The starting design was an 80-residue minibinder set against a Nudix hydrolase domain-containing protein from Mesotoga.

Target sequence: MKVEFYERCQIEDKKLMYAVVVSNYRGSWLFVRHKARTTWEIPGGRREYDEPIIETAHRELFEETGALKYVLTEVCDYSVTGDSPDYGRVYFAEIAELGQLPSFEIAARTLSTNLPDQMTYPDIQSQIFEKVLAIRERGHLF

Starting binder sequence: MELEDLEFSEEELEILEELFEFADENPDYEVWVEVYENEEGEIAKAFLLVNKKDPSRVIYVLPRSFRLPRRPRRRRLKLR

Backbone model:
């Protein structure tokens, strides 16, 4: 599978199926582990109903991490190629306050200075993480 | 739902006071509430600061009591 990146807001909202929220809390990157897995993931998830994709991002961030105060920034769009490409939007969350981890699908959250060693879908998620780091390092994120 | 029909808890009013103070000091920012309500009448609120000059960045403040209702309808209402 190939991951392609697009400038912020190039893909129409209605075509976006996923939101991915690369999250930082007090200088550390935040990753989550689903109850059925042993691997780590960037917070995020699938669009539900007819919600705008930013609502997917905000909802998934709360449900998976318990974040209570944060700045959510649009970073870029991406696609994973195949017969029918799936589109997603990448957000950066700068988290000021974490609450209790909600009792949903997440078993644990962790803070790390880099990508964890054991990622779910490591090829796709590592490319997303590195893209956000590169954009942030160039000063394009506030 | 009309803005005047919204009721805010003590925790939510404390958040709003802080956000209104911020917006008073920072006139490019607007204060919004995102209201989630389901058919059973459960309601939850998330509060937002939106910079009119940079809408790509949104500040969210959720009450500690925040619980997302099942099958909610969502509305975003400007408060200031």

The binder's third strand paired, backbone to backbone, with a target strand running from L68 to E74. Other binder side chains reached a neighbouring target helix bearing E55, H58, R59 and F62. All structures and outcomes described here were computed, by modelling each complex and assessing its interface, and none was measured. Each step mutated the reference, the best binder found up to that point.

The first step combined R64→L, F66→I and R74→D. Binder R64 had grazed target L68, F66 had rested on target F62, and R74 had formed salt bridges with target E51 and E55. Predicted binding was far weaker. The new leucine and isoleucine met target L68 and F62, but the binder shifted and the aspartate sat close to target E55. Replacing attraction with repulsion probably contributed, although that mutation was not tested alone.

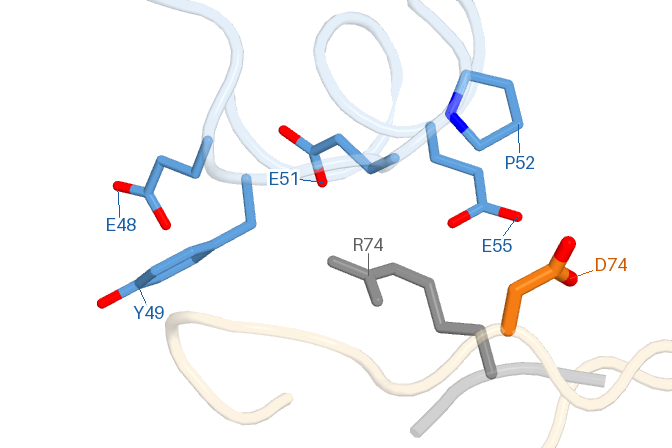
R74→D near target E51 and E55, with the old side chain gray, the new one orange and target residues blue. In every panel, a dashed line is a polar contact in that particular model; some don't hold up in repeat predictions, and the text doesn't count them.

R57→K, Y60→F and L62→S followed, all in the pairing strand. R57 had touched target V71, T73 and F142, while Y60 and L62 together covered target H58, F62, L68, Y70 and L72. The variant scored far below the reference and could not be placed reliably on the target. A small, polar serine may have left the hydrophobic surface poorly covered.

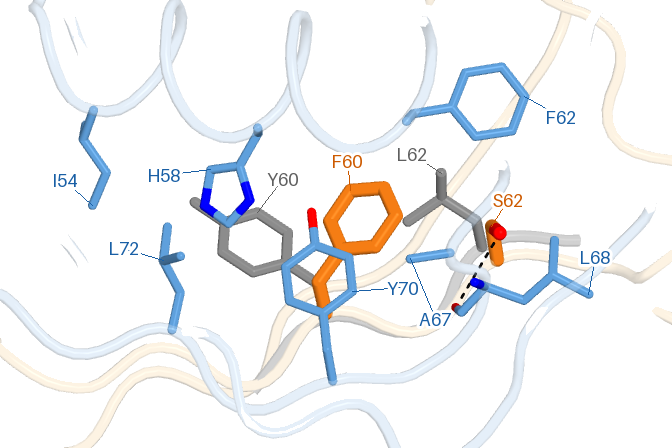
Y60→F and L62→S beside target H58, F62, L68, Y70 and L72.

The next step paired L62→W with P63→G, replacing the leucine that lay against target H58, F62, L68 and Y70 and a proline that only brushed target L68. This was predicted to be very harmful, and the binding mode was again uncertain. Tryptophan may have been too bulky, or glycine may have loosened the adjoining loop.

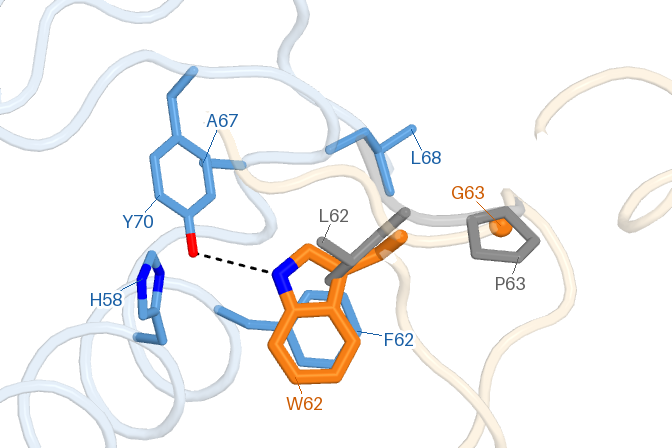
L62→W and P63→G near target H58, F62, L68 and Y70.

L6→V and Y60→F were then made together. L6 had no lasting contact with the target, whereas Y60 lay against target H58, Y70 and L72. The result was a better predicted binder and became the reference. Phenylalanine kept those contacts and the backbone hydrogen bond to target Y70, so the hydroxyl appeared dispensable. Valine also stayed clear of the target, and the contacts did not explain the gain.

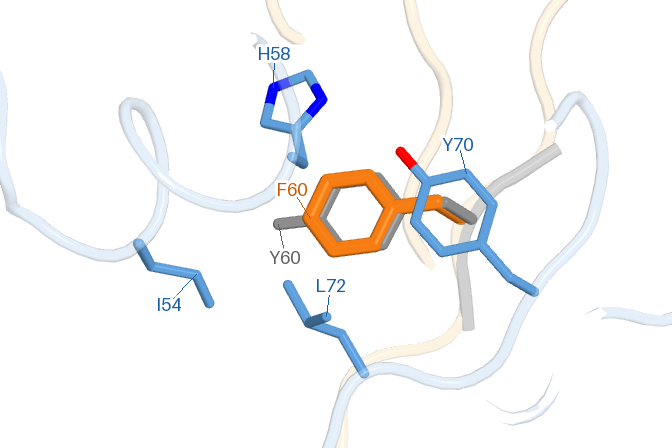
Y60→F among target I54, H58, Y70 and L72.

V61→G removed a side chain that had leaned on target K69. Predicted binding became much weaker. Glycine lost that contact and made only a glancing one with target L68. Because valine favors extended backbones and glycine is flexible, the mutation may also have destabilized the pairing strand.

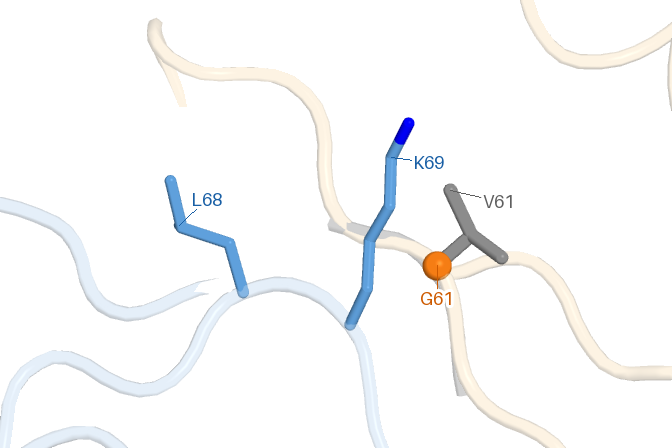
V61→G beside target L68 and K69.

Another step combined F60→V, V61→W and F66→W. The original residues had contacted target H58, Y70 and L72, target K69, and target F62, respectively. This design fell far below the reference. Both tryptophans kept their predecessors' partners, but valine no longer reached target L72, and binder Y36 lost its hydrogen bond to target H58. Reduced coverage at position 60 was one plausible cause.

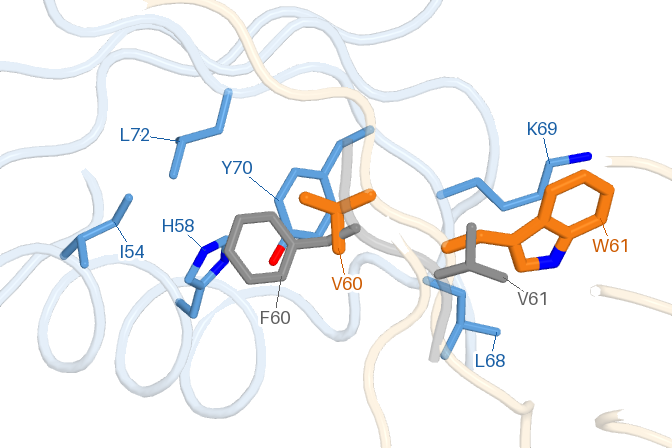
F60→V and V61→W near target H58, K69, Y70 and L72.

R64→E reversed the charge of a loop residue that, in this reference, formed a salt bridge with target E97. The mutation was predicted to be harmful. Glutamate touched target L68 but placed its negative charge near target E97, suggesting that electrostatics outweighed the added contact.

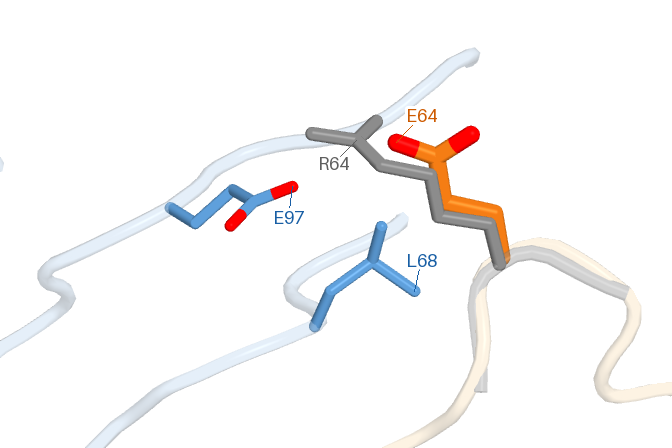
R64→E with target L68 and E97.

F60→L and L62→I altered the ring lying against target H58, Y70 and L72 and the leucine touching target F62 and L68. The pair gave a far poorer predicted binder. Isoleucine retained its partners, but leucine at position 60 fell short of target L72, and binder I59 lost contact with target V71. Hydrophobicity alone seemed insufficient, with reach and branching probably mattering too.

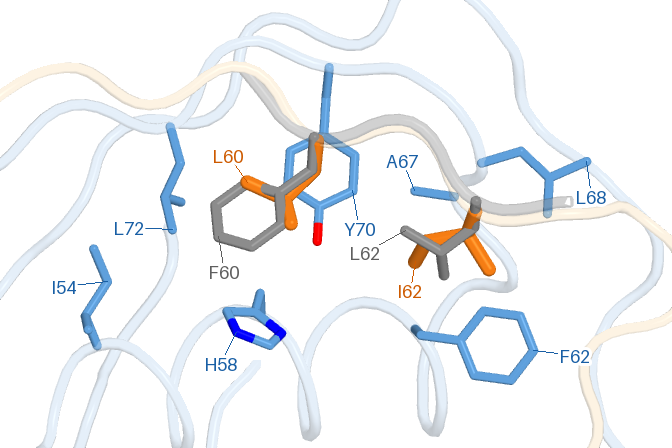
F60→L and L62→I against target H58, F62, L68, Y70 and L72.

The same two mutations were then joined by R57→K, at an arginine that had rested on target V71 and T73. Predicted binding was weaker than for the reference. Lysine touched only target T73, and the losses at target L72 and V71 recurred. Nothing in the contacts explained why the decline was smaller than before.

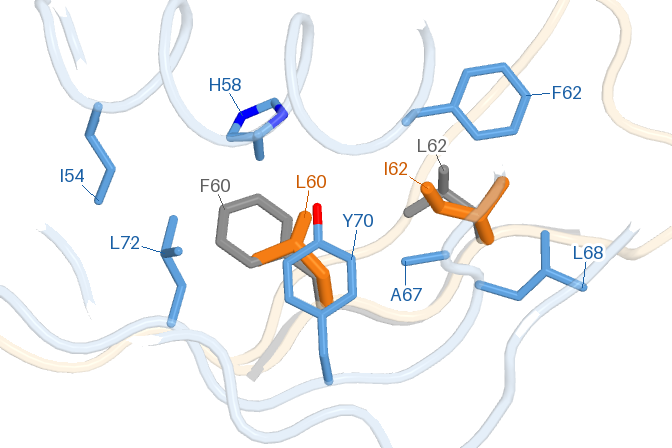
F60→L and L62→I, from the variant with R57→K, near target H58, F62, Y70 and L72.

V58→A, L62→Y and R74→K came next. V58 had bonded through its backbone to target L72, L62 had touched target F62 and L68, and R74 had bridged target E51 and E55. The combination was predicted to be very harmful. Alanine preserved the backbone bond, and tyrosine added contact with target Y70 and a hydrogen bond to target H58, while binder Y36 lost its own bond to that histidine. Lysine paired only with target E55. Tyrosine may have competed with Y36, and lysine may have lacked arginine's span.

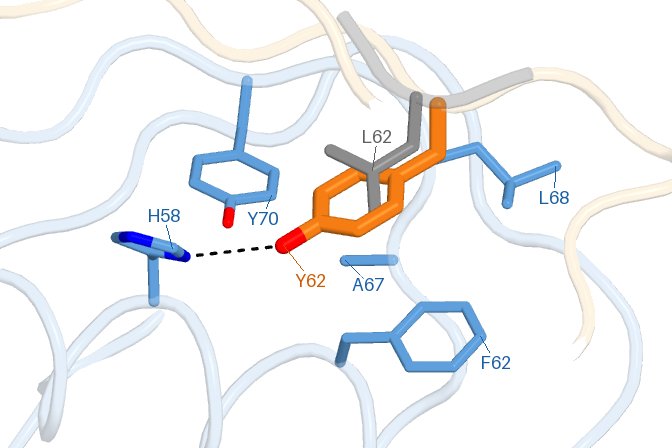
L62→Y beside target H58, F62, L68 and Y70.

In the following step, L68→N replaced a binder loop leucine that lay against target R59 and E63. It was predicted to be helpful and was carried forward. Asparagine formed a hydrogen bond with target E63, and binder Y36 gained one with target E55. An amide plausibly suited this charged part of the helix.

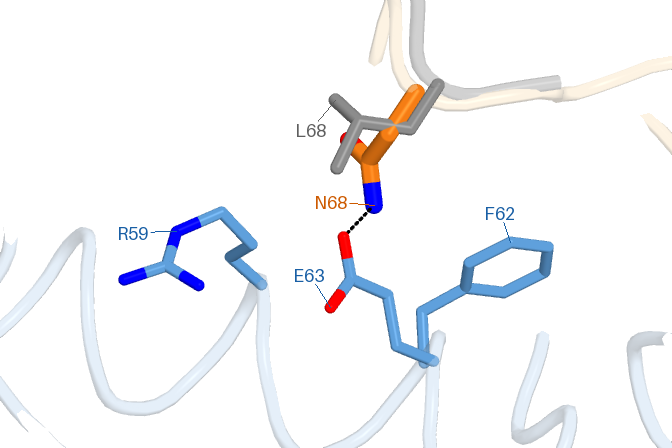
Binder L68→N near target R59, F62 and E63.

F60→Y and L62→I were applied to this reference, where F60 contacted target H58, Y70 and L72 and L62 contacted target F62, L68 and Y70. The variant scored far below it. Tyrosine kept the ring's contacts, but isoleucine missed target Y70, and the bond between binder Y36 and target E55 disappeared. Isoleucine branches nearer the backbone and may have fitted poorly, although its effect was not isolated.

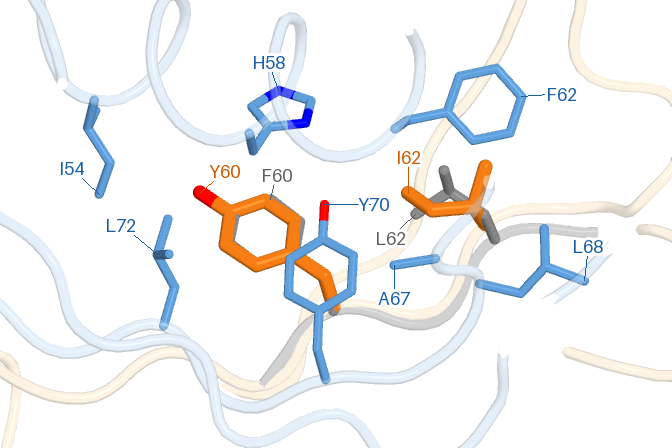
F60→Y and L62→I among target H58, F62, L68, Y70 and L72.

V61→I enlarged the side chain resting on target K69. The change was predicted to be harmless but brought no clear gain, so valine stayed. Isoleucine kept the same contact, consistent with either strand-favoring residue serving here.

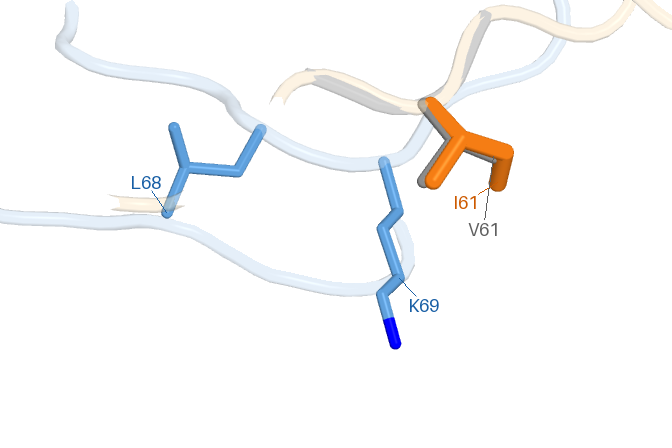
V61→I next to target L68 and K69.

F60→Y was also combined with L62→P, at the ring covering target H58, Y70 and L72 and the leucine whose backbone bonded to target L68. Predicted binding was much weaker, and no dependable arrangement of the complex emerged. Proline lacks an amide hydrogen and restricts the backbone, so it probably disrupted strand pairing.

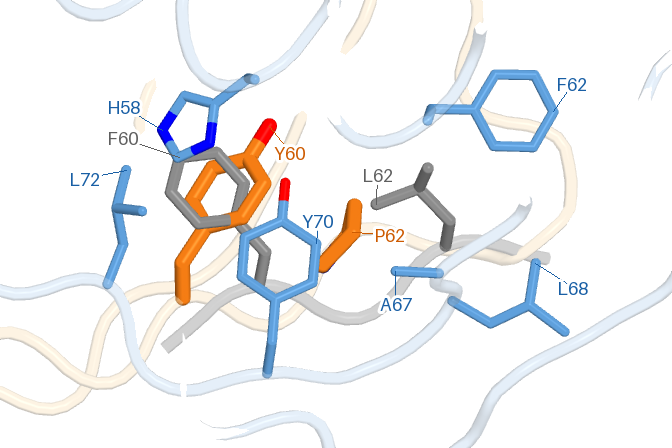
F60→Y and L62→P near target H58, F62, L68, Y70 and L72.

A further step introduced E34→M, A46→T and N68→L. E34 had hydrogen-bonded to target H58 while lying near the like-charged target E55, A46 had made no persistent contact, and N68 had bonded to target E63. This design scored above the reference and replaced it. Methionine lay against target E55, threonine reached target H58, and leucine returned to target R59. Binder V58 and F60 also gained contact with target I54. Relief of repulsion and fuller coverage of the helix were likely explanations, but no single mutation could be credited, and the restored leucine need not have helped.

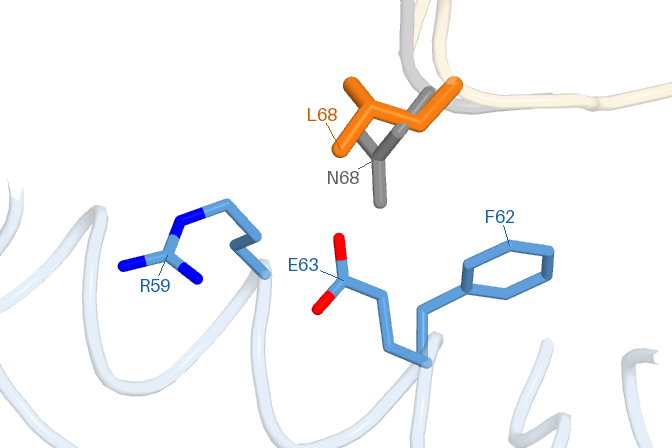
Binder N68→L beside target R59, F62 and E63.

F60→N changed only the ring, which now touched target I54, H58, Y70 and L72. It produced a poorer predicted binder. Asparagine kept the backbone bond to target Y70 but lost target I54 and L72, while binder M34, Y36 and T46 lost their earlier helix contacts. A small polar group apparently could not fill this largely hydrophobic space.

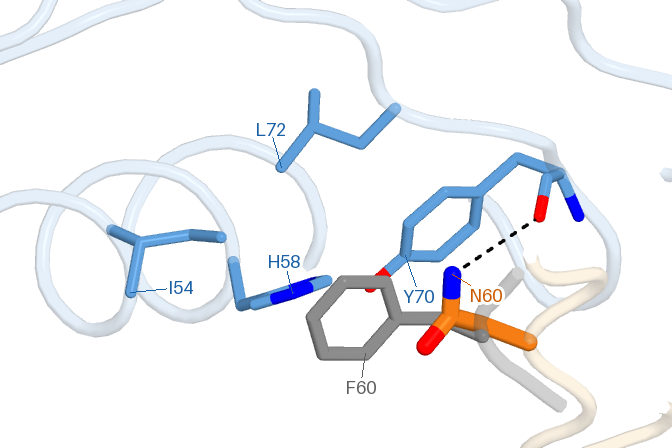
F60→N among target I54, H58, Y70 and L72.

S56→N, F60→Y and F66→Y each introduced a polar group. S56 had touched target R8 and E74, F60 had spanned target I54, H58, Y70 and L72, and F66 had rested on target F62. Predicted binding was essentially unchanged, and the reference was retained. Asparagine added hydrogen bonds to target R8 and the backbone of target E74, and Y66 stayed on target F62. However, binder Y60 and V58 lacked contact with target I54, and M34 left target E55, so gains and losses may have cancelled.

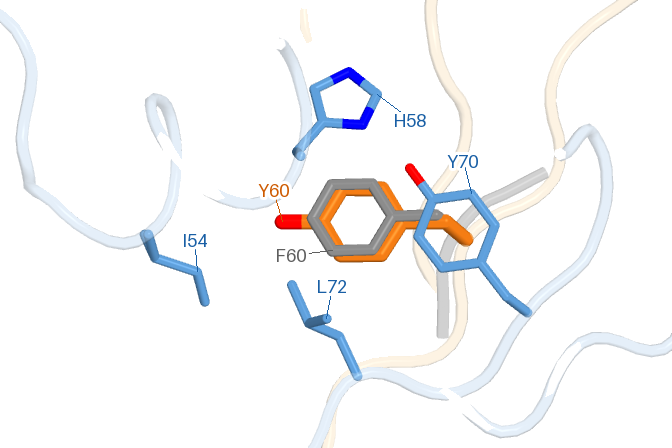
F60→Y beside target I54, H58, Y70 and L72.

The best design overall therefore carried L6→V, E34→M, A46→T and Y60→F, with binder position 68 back at leucine. It scored far above the starting design, and its interface was predicted with confidence.

Final binder sequence: MELEDVEFSEEELEILEELFEFADENPDYEVWVMVYENEEGEIAKTFLLVNKKDPSRVIFVLPRSFRLPRRPRRRRLKLR

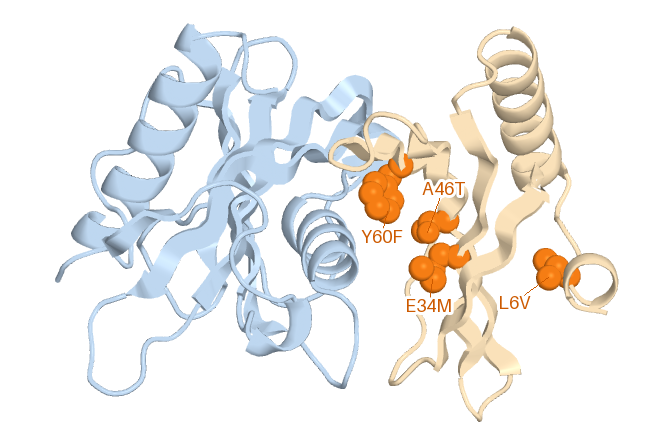
The final complex, with the target pale blue, the binder pale orange and side chains differing from the start as orange spheres.

For this target, the predictions favored a binder strand paired with target L68 to E74, carrying an aromatic ring at position 60, valine or isoleucine at 61, and leucine at 62. The ring filled the space between target I54, H58, Y70 and L72, while the leucine and binder F66 covered target F62. Every variant replacing that leucine did worse, though always alongside other mutations. Around this core, the predictions favored arginines at binder positions 64 and 74, facing target E97 and the E51 and E55 pair, and uncharged M34 and T46 against the helix. Binder position 68 accommodated either asparagine or leucine. They disfavored acidic side chains near the target's glutamates, smaller residues at position 60, and glycine or proline within the pairing strand.